# A minibinder at the strand edge of poly [ADP-ribose] polymerase

The target is a eumetazoan poly [ADP-ribose] polymerase, possibly a single domain of it. Its site is an exposed β-strand edge flanked by helices and loops.

Target sequence: MLFHGSPFINAIVQKGFDERHAYIGGMFGAGIYFAEHSSKSNQYVYGFGGGTGCPTHKDRSCYLCHRHMLLCRVTLGRAFQLMSAMKMAHAPPGHHSVAGRPSQGGLCFPEYVVYRGEQAYPEYLITYQIVSAEGNSGAV

Starting 65-residue minibinder: MKELILKKAVKKGDKVYIELYDPKTDEYETLLLPGFKIVNSKLYPEDEYGNPDYSKDPIIFYKVN

Folding the sequences together gives this model.
Amino acid sequence: MLFHGSPFINAIVQKGFDERHAYIGGMFGAGIYFAEHSSKSNQYVYGFGGGTGCPTHKDRSCYLCHRHMLLCRVTLGRAFQLMSAMKMAHAPPGHHSVAGRPSQGGLCFPEYVVYRGEQAYPEYLITYQIVSAEGNSGAV
Amino acid sequence: MKELILKKAVKKGDKVYIELYDPKTDEYETLLLPGFKIVNSKLYPEDEYGNPDYSKDPIIFYKVN
């Protein structure tokens, strides 16, 4: 299972993944991105680059609104391994996905990209809030 | 979607074993996941360095359809 963060969580939960959920500006081109670590996926919750932040407060670092992330079953098939950026619109011939691997001065986390919506299935939704490192979460 | 109750979370090497309970069906679901840590019996996602991310609280699981 892999994490998926995006501004499209509601649509994905209701209708499944499709090509509209691709990250056009991603390092491996216009595909759907998944991670083994939630910290990477949290960067995309309000849009690529954080967008305009939360819907209610327009705050990219909002501590009040609940955030959403998916745990997904992902059919990677034969993954094409990369350690650096290469933009593509489809998995290479004979492959079904792309796996970005950590490298010196490159990626910090493994990333996985599929280019067809039917390769991924949302199974669990995780909700959470972020809190300040200075402890302004309040005593709740 | 329906909220699942976190019944158990136990460290298993670099992963966490998680038991989720569905009270509507009286069934358990189990996950073995990287990207989480347990501190004082509480489940946290990992940050980019592999440490518990105390900035994310609470974490609640829902079953998607």

Binder I60, Y62 and V64 pair backbone to backbone with target T127, L125 and E123. Alongside, binder side chains cover target F3, Y124 and I126. All structures and binding effects here are computed rather than measured. Each trial makes swaps in the current lead, the best binder so far.

## The paired strand and its flanks

Trial 1 combines E29L and S55Q. Binder E29, in strand 3, hydrogen-bonds to and rests against target Y124, near the like-charged E123; loop residue S55 pairs with the backbone of target V131. When these swaps are introduced, the predicted complex is weaker. No reliable pose emerges, so the cause is unclear.

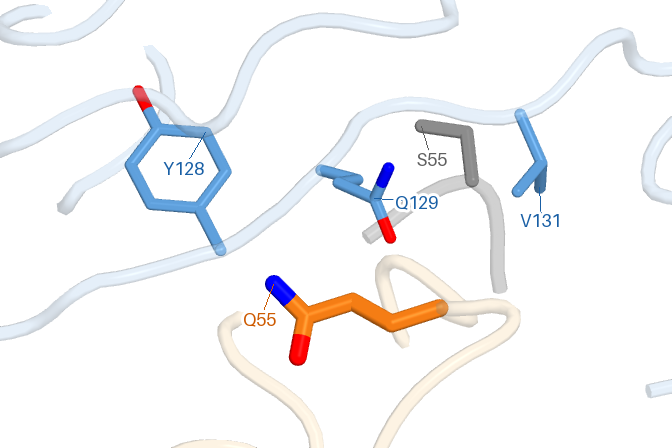
S55Q overlaid on the earlier pose near target Y128, Q129 and V131, with the old side chain gray, the new one orange and target residues blue. These views use one predicted model apiece and draw its polar contacts as dashes; the description keeps to bonds found in a majority of the models.

Trial 2 makes E48F and K63E. Binder loop residue E48 touches target F109, while K63, in strand 6, forms a salt bridge with target E123 and lies against Y124. In modelled binding, the variant is far inferior to the current lead. Its placement is uncertain, though a carboxylate facing target E123 could turn attraction into repulsion.

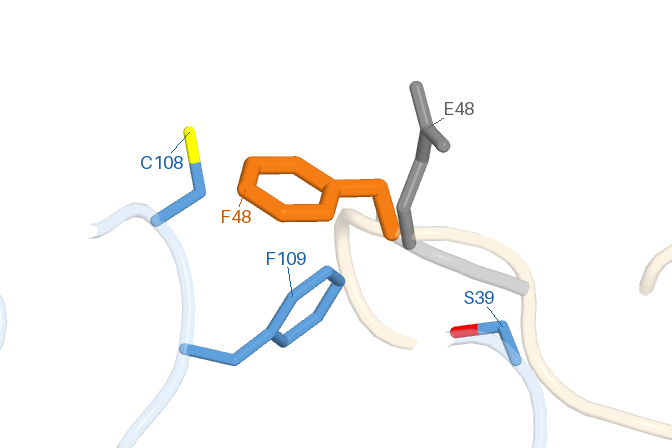
E48F overlaid on the earlier pose, with target S39, C108 and F109.

Trial 3 pairs K2T, near the N-terminus, with V39E in strand 4. Neither original residue touches the target steadily. The predicted interaction is strengthened, and this variant becomes the current lead. The new residues also stay clear. Binder D57 gains a hydrogen bond to target H66 while E46, E48 and S55 of the binder lose contacts, which does not readily explain the gain.

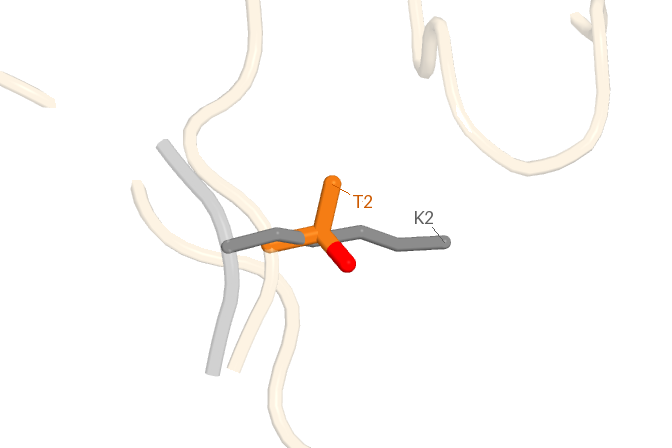
K2T, with no target residue close enough to draw.

Trial 4 makes I18A and K63R. Binder I18, in strand 2, has no steady target contact; K63 engages target E123 and Y124. The computed result is a loss in affinity. R63 only grazes those partners, and binder L33 leaves target L71. Arginine keeps the charge but may fit less well, although the smaller A18 could also contribute.

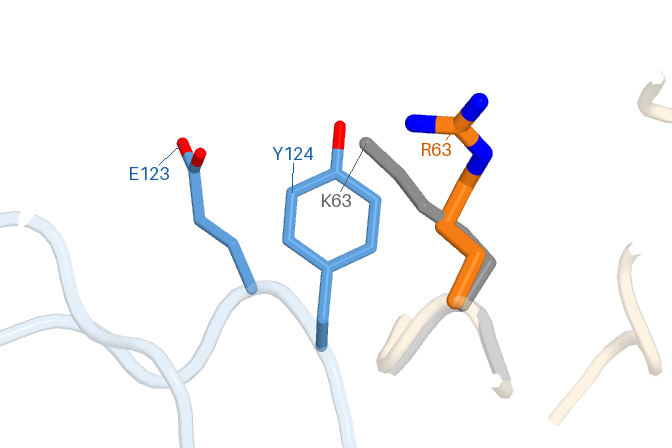
K63R beside target E123 and Y124.

## The approach to binder strand 6

Trial 5 combines F36M and P58L. Binder F36, in strand 4, rests on target F3, and loop residue P58 brushes target T127. Relative to the current lead, the pair lowers predicted affinity. M36 still meets F3, and L58 reaches target H66 and Q129. Binder E48 and S55 regain contacts, while D57 loses its bond to H66. Giving up an aromatic pairing or proline's rigidity may outweigh the added contacts.

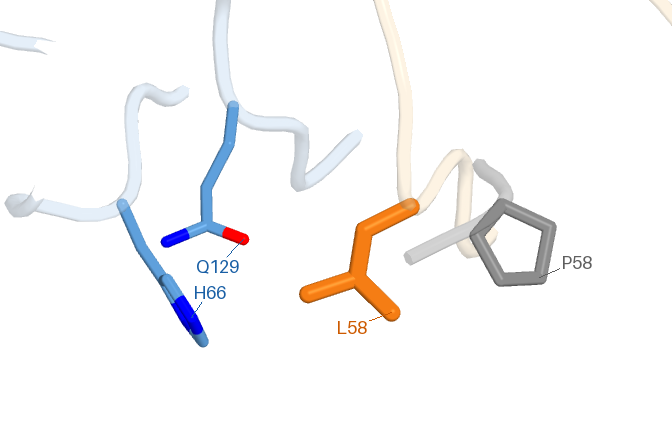
P58L with target H66 and Q129.

Trial 6 makes A9P and I60T. Binder A9 lies in strand 1, off the interface, and I60 pairs with the backbone of target T127. The change is predicted to be strongly affinity-reducing. The variant has no dependable pose. Proline lacks the amide hydrogen used in sheet bonding, so a disturbed binder fold is plausible.

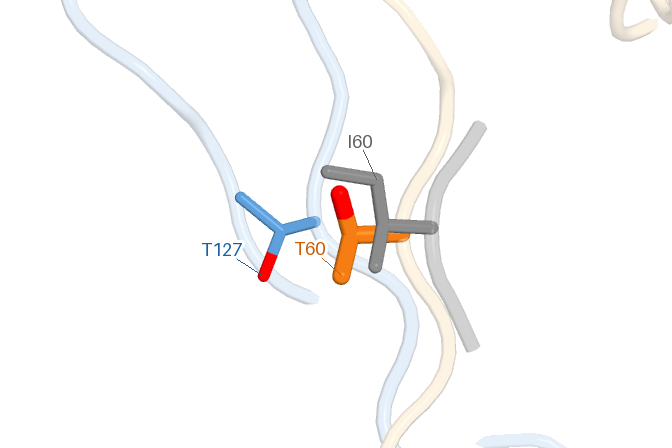
I60T beside target T127.

Trial 7 changes the loop before strand 6 with D57A and I59V. Binder D57 hydrogen-bonds to target H66, and I59 skims target I126 and T127. With these swaps, the modelled complex is weaker. A57 contacts target Q129, V59 meets I126, and other contacts form, but binder K63 releases target E123 and Y124. Gains at one end of the strand may come at the other's expense.

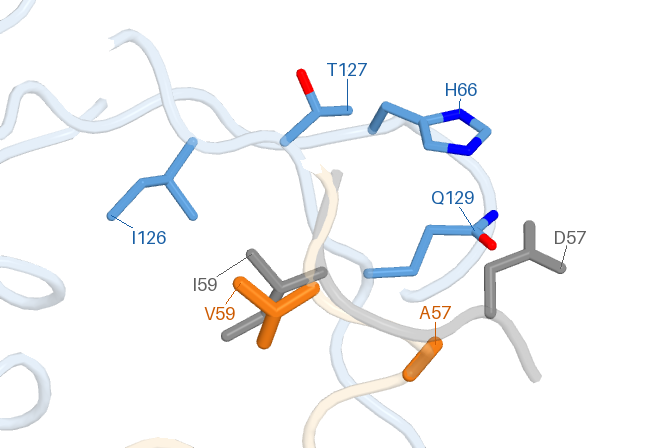
D57A and I59V with target H66, I126, T127 and Q129.

Trial 8 makes F61L and Y62I within strand 6. Binder F61 covers target I126; Y62 bonds to the backbone of target L125 and lies over L125 and T127. Predicted binding falls far below that of the current lead. No trustworthy pose results. Smaller aliphatic groups may fail to replace the broad rings, though the two effects cannot be separated.

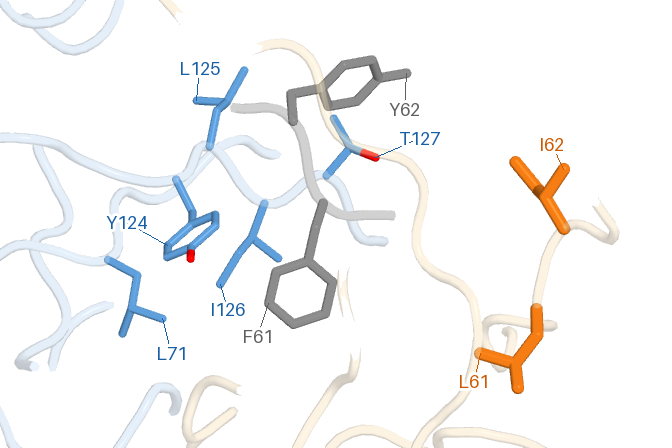
F61L and Y62I overlaid on the earlier pose, with target L71 and Y124 through T127.

## The surfaces around target S38 and Y124

Trial 9 introduces the loop swaps G35L and D47R. Binder G35 lightly touches target S38, and D47 has no steady target partner. The computed interaction is weakened. Neither new side chain engages the target, the pose shifts, and binder K63 loses its salt bridge. The loop may need glycine's flexibility, or the charge reversal may act indirectly.

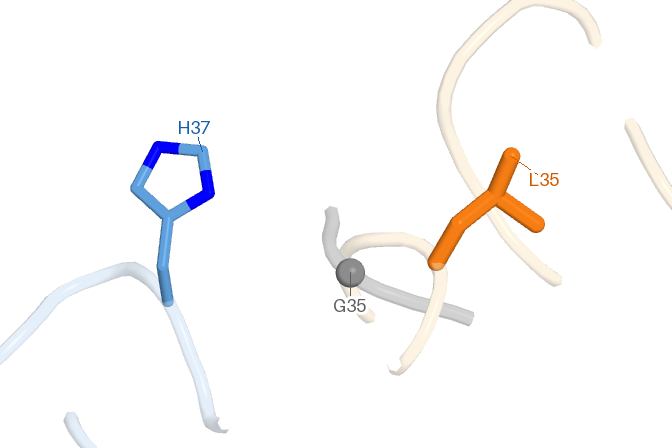
G35L near target H37.

Trial 10 makes L20F in strand 2 and E29G in strand 3. Binder L20 grazes target Y124, which E29 both contacts and hydrogen-bonds. The prediction shows essentially no change in affinity, and the current lead stays. F20 now lies against Y124 while G29 makes no contact, so the added ring may offset the lost glutamate.

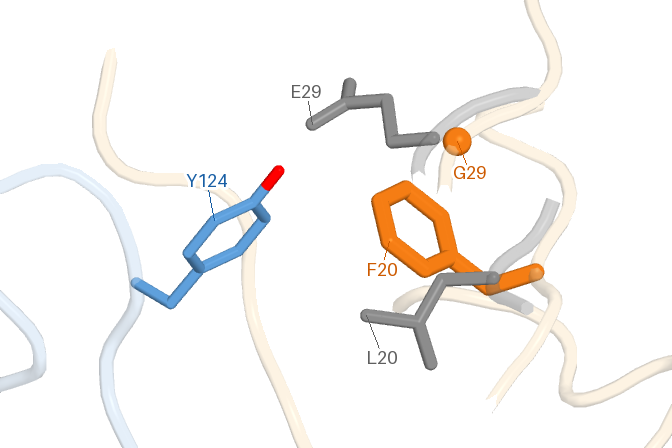
L20F and E29G around target Y124.

Trial 11 combines L32Y in strand 3 with P45L in strand 5. Neither original residue holds a target contact. Against the current lead, the pair greatly raises predicted affinity, and both swaps are carried forward. Y32 stays off the interface, but L45 reaches target Y128. Binder F36, E48 and Y54 gain contacts with target I126, F109 and V131 respectively, while the bond to target H66 disappears. Leucine plausibly adds nonpolar surface and regularizes the strand, though its effect is not isolated.

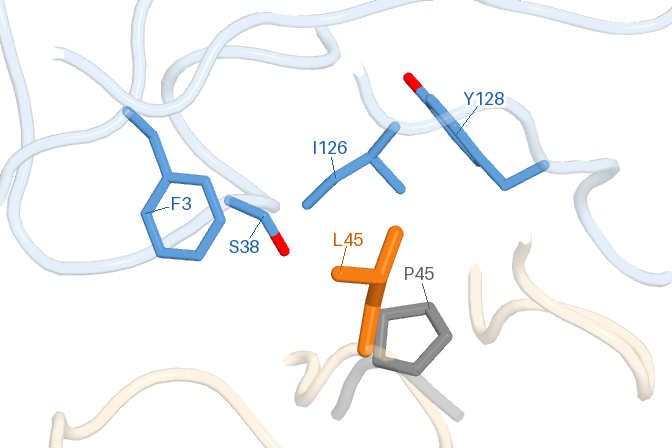
P45L with target F3, S38, I126 and Y128.

Trial 12 makes Y44F and I60H. Binder Y44, in strand 5, has no lasting target contact, and I60 pairs with target T127. The change is modelled as roughly affinity-neutral and is not kept. F44 remains uninvolved, and H60 retains the pairing, presumably because that bond uses only main-chain atoms.

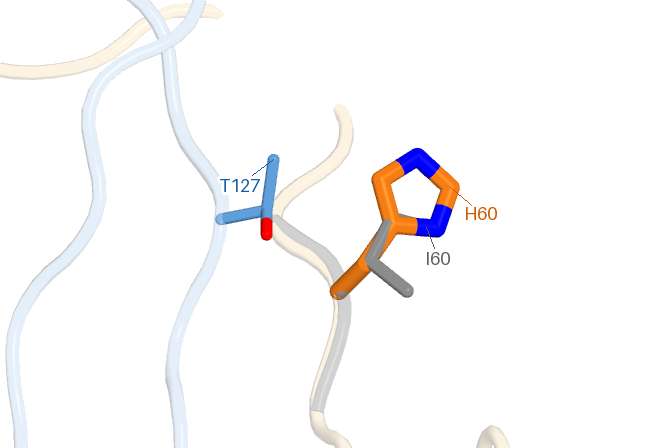
I60H beside target T127.

## The F3 patch and neighbouring loops

Trial 13 pairs E3K, in the N-terminal loop, with I18A. Neither position has a steady target partner. With both introduced, the predicted complex is tighter, and the variant becomes the current lead. The new residues make no direct contact, yet binder L45 extends onto target F3 and I126 as binder F36 leaves I126. Target E123 loses both its repulsive approach to binder E29 and its salt bridge with K63. A subtle resettling may be responsible. Since trial 4 also contains I18A, that swap is evidently tolerable in some settings.

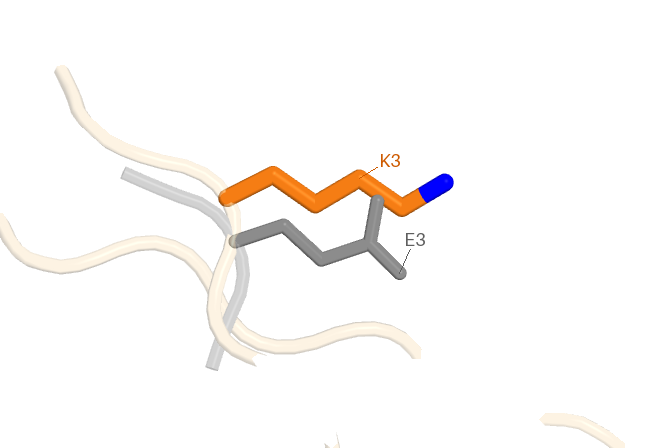
E3K, with no target residue within drawing range.

Trial 14 makes L45F and E46F. Binder L45 nestles among target F3, S38, I126 and Y128, and the backbone of loop residue E46 bonds to S38. In predicted binding, the variant is far inferior to the current lead. F45 keeps only S38 and Y128, F46 scarcely reaches S38, and binder E48 and I59 lose contacts. The rigid rings may be too bulky to seat this segment.

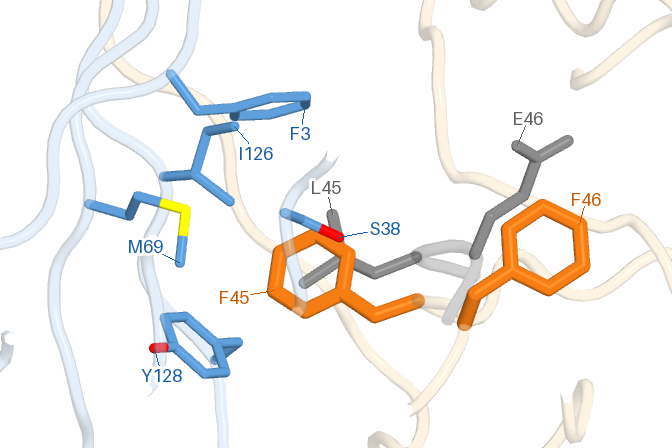
L45F and E46F with target F3, S38, M69, I126 and Y128.

Trial 15 combines V10I in strand 1 with I38A in strand 4, both off the interface. The modelled interaction is about preserved, and the current lead stands. Neither new residue meets the target. Binder Y54 and K63 stop resting on target N42 and Y124 respectively, apparently at little cost.

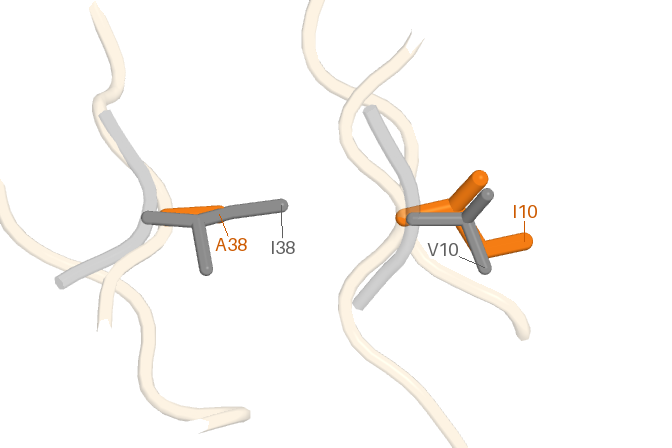
V10I and I38A, with no target residue near enough to show.

Trial 16 makes F36I and E48T. Binder F36 touches target F3; E48 hydrogen-bonds to target S39 through backbone and side chain and leans on F109. The computed result is a large loss in affinity. I36 loses contact, T48 meets target H37 instead, and binder L45 also leaves F3. Binder Y54 and K56 lose hydrogen bonds, although K63 regains its salt bridge. The shorter, β-branched side chains probably lack the necessary reach.

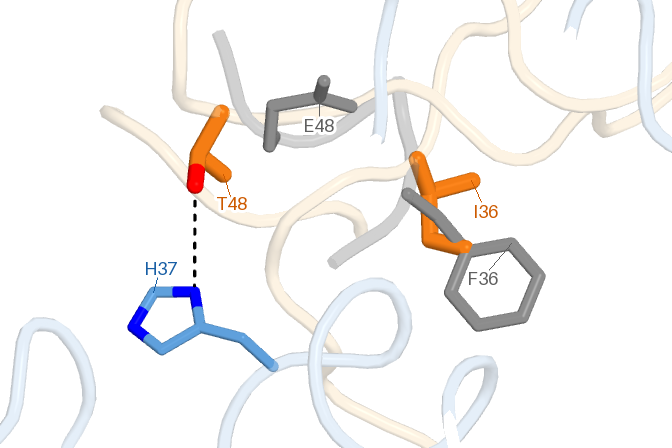
F36I and E48T near target H37, with the old binder overlaid on the new pose.

Trial 17 makes E46D and E48L. The backbone of binder E46 bonds to target S38, while E48 engages target S39 and F109. With the current lead as baseline, the pair lowers predicted affinity. D46 only brushes S38, and L48 turns to target H37. Binder Y49 takes over F109, but Y54 releases target S38 and L45 leaves target I126. Nonpolar contact seems a poor substitute for this loop's hydrogen bonds.

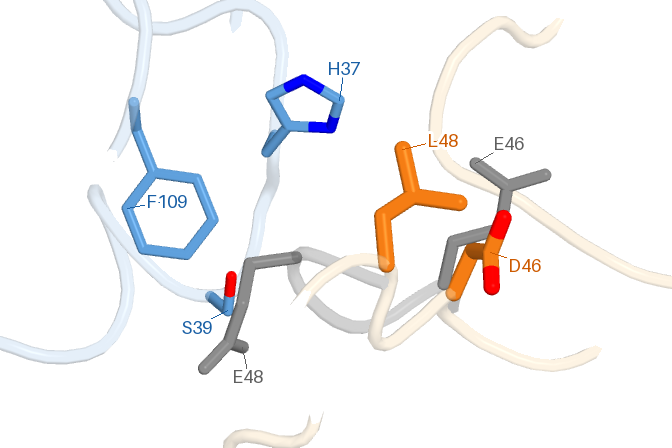
E46D and E48L with target H37, S39 and F109.

## The whole interface

The best design comes from trial 13 and carries K2T, E3K, I18A, L32Y, V39E and P45L. It is predicted to bind far better than the start, with a confidently modelled interface.

Final sequence: MTKLILKKAVKKGDKVYAELYDPKTDEYETLYLPGFKIENSKLYLEDEYGNPDYSKDPIIFYKVN

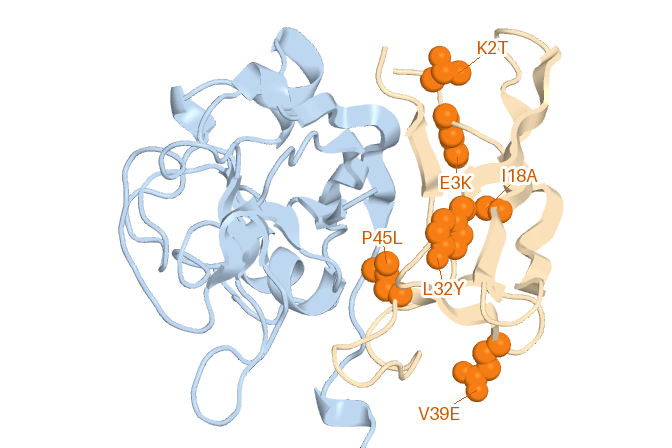
The final complex, with the target pale blue, the binder pale orange and side chains that differ from the start as orange spheres.

The predictions favor a binder that pairs its backbone with target E123 through V131, using positions 54, 56, 60, 62 and 64. Position 60 accepts isoleucine or histidine, whereas the rings of binder F61 and Y62 are best retained. Target F3, I126 and Y128 suit leucine at binder position 45, with phenylalanine at 36 also covering F3. Target S38 and S39 suit the hydrogen-bonding loop of binder E46, E48 and Y54. Target Y124 appears to accept cover from binder E29 or a ring at position 20. Lysine is favored at binder position 63, though its salt bridge is dispensable.

The predictions disfavor proline at binder position 9, paired rings at 45 and 46, glutamate or arginine at 63, and the tested replacements of F36 and E48. Because the swaps come in pairs, each preference for a single position remains an inference.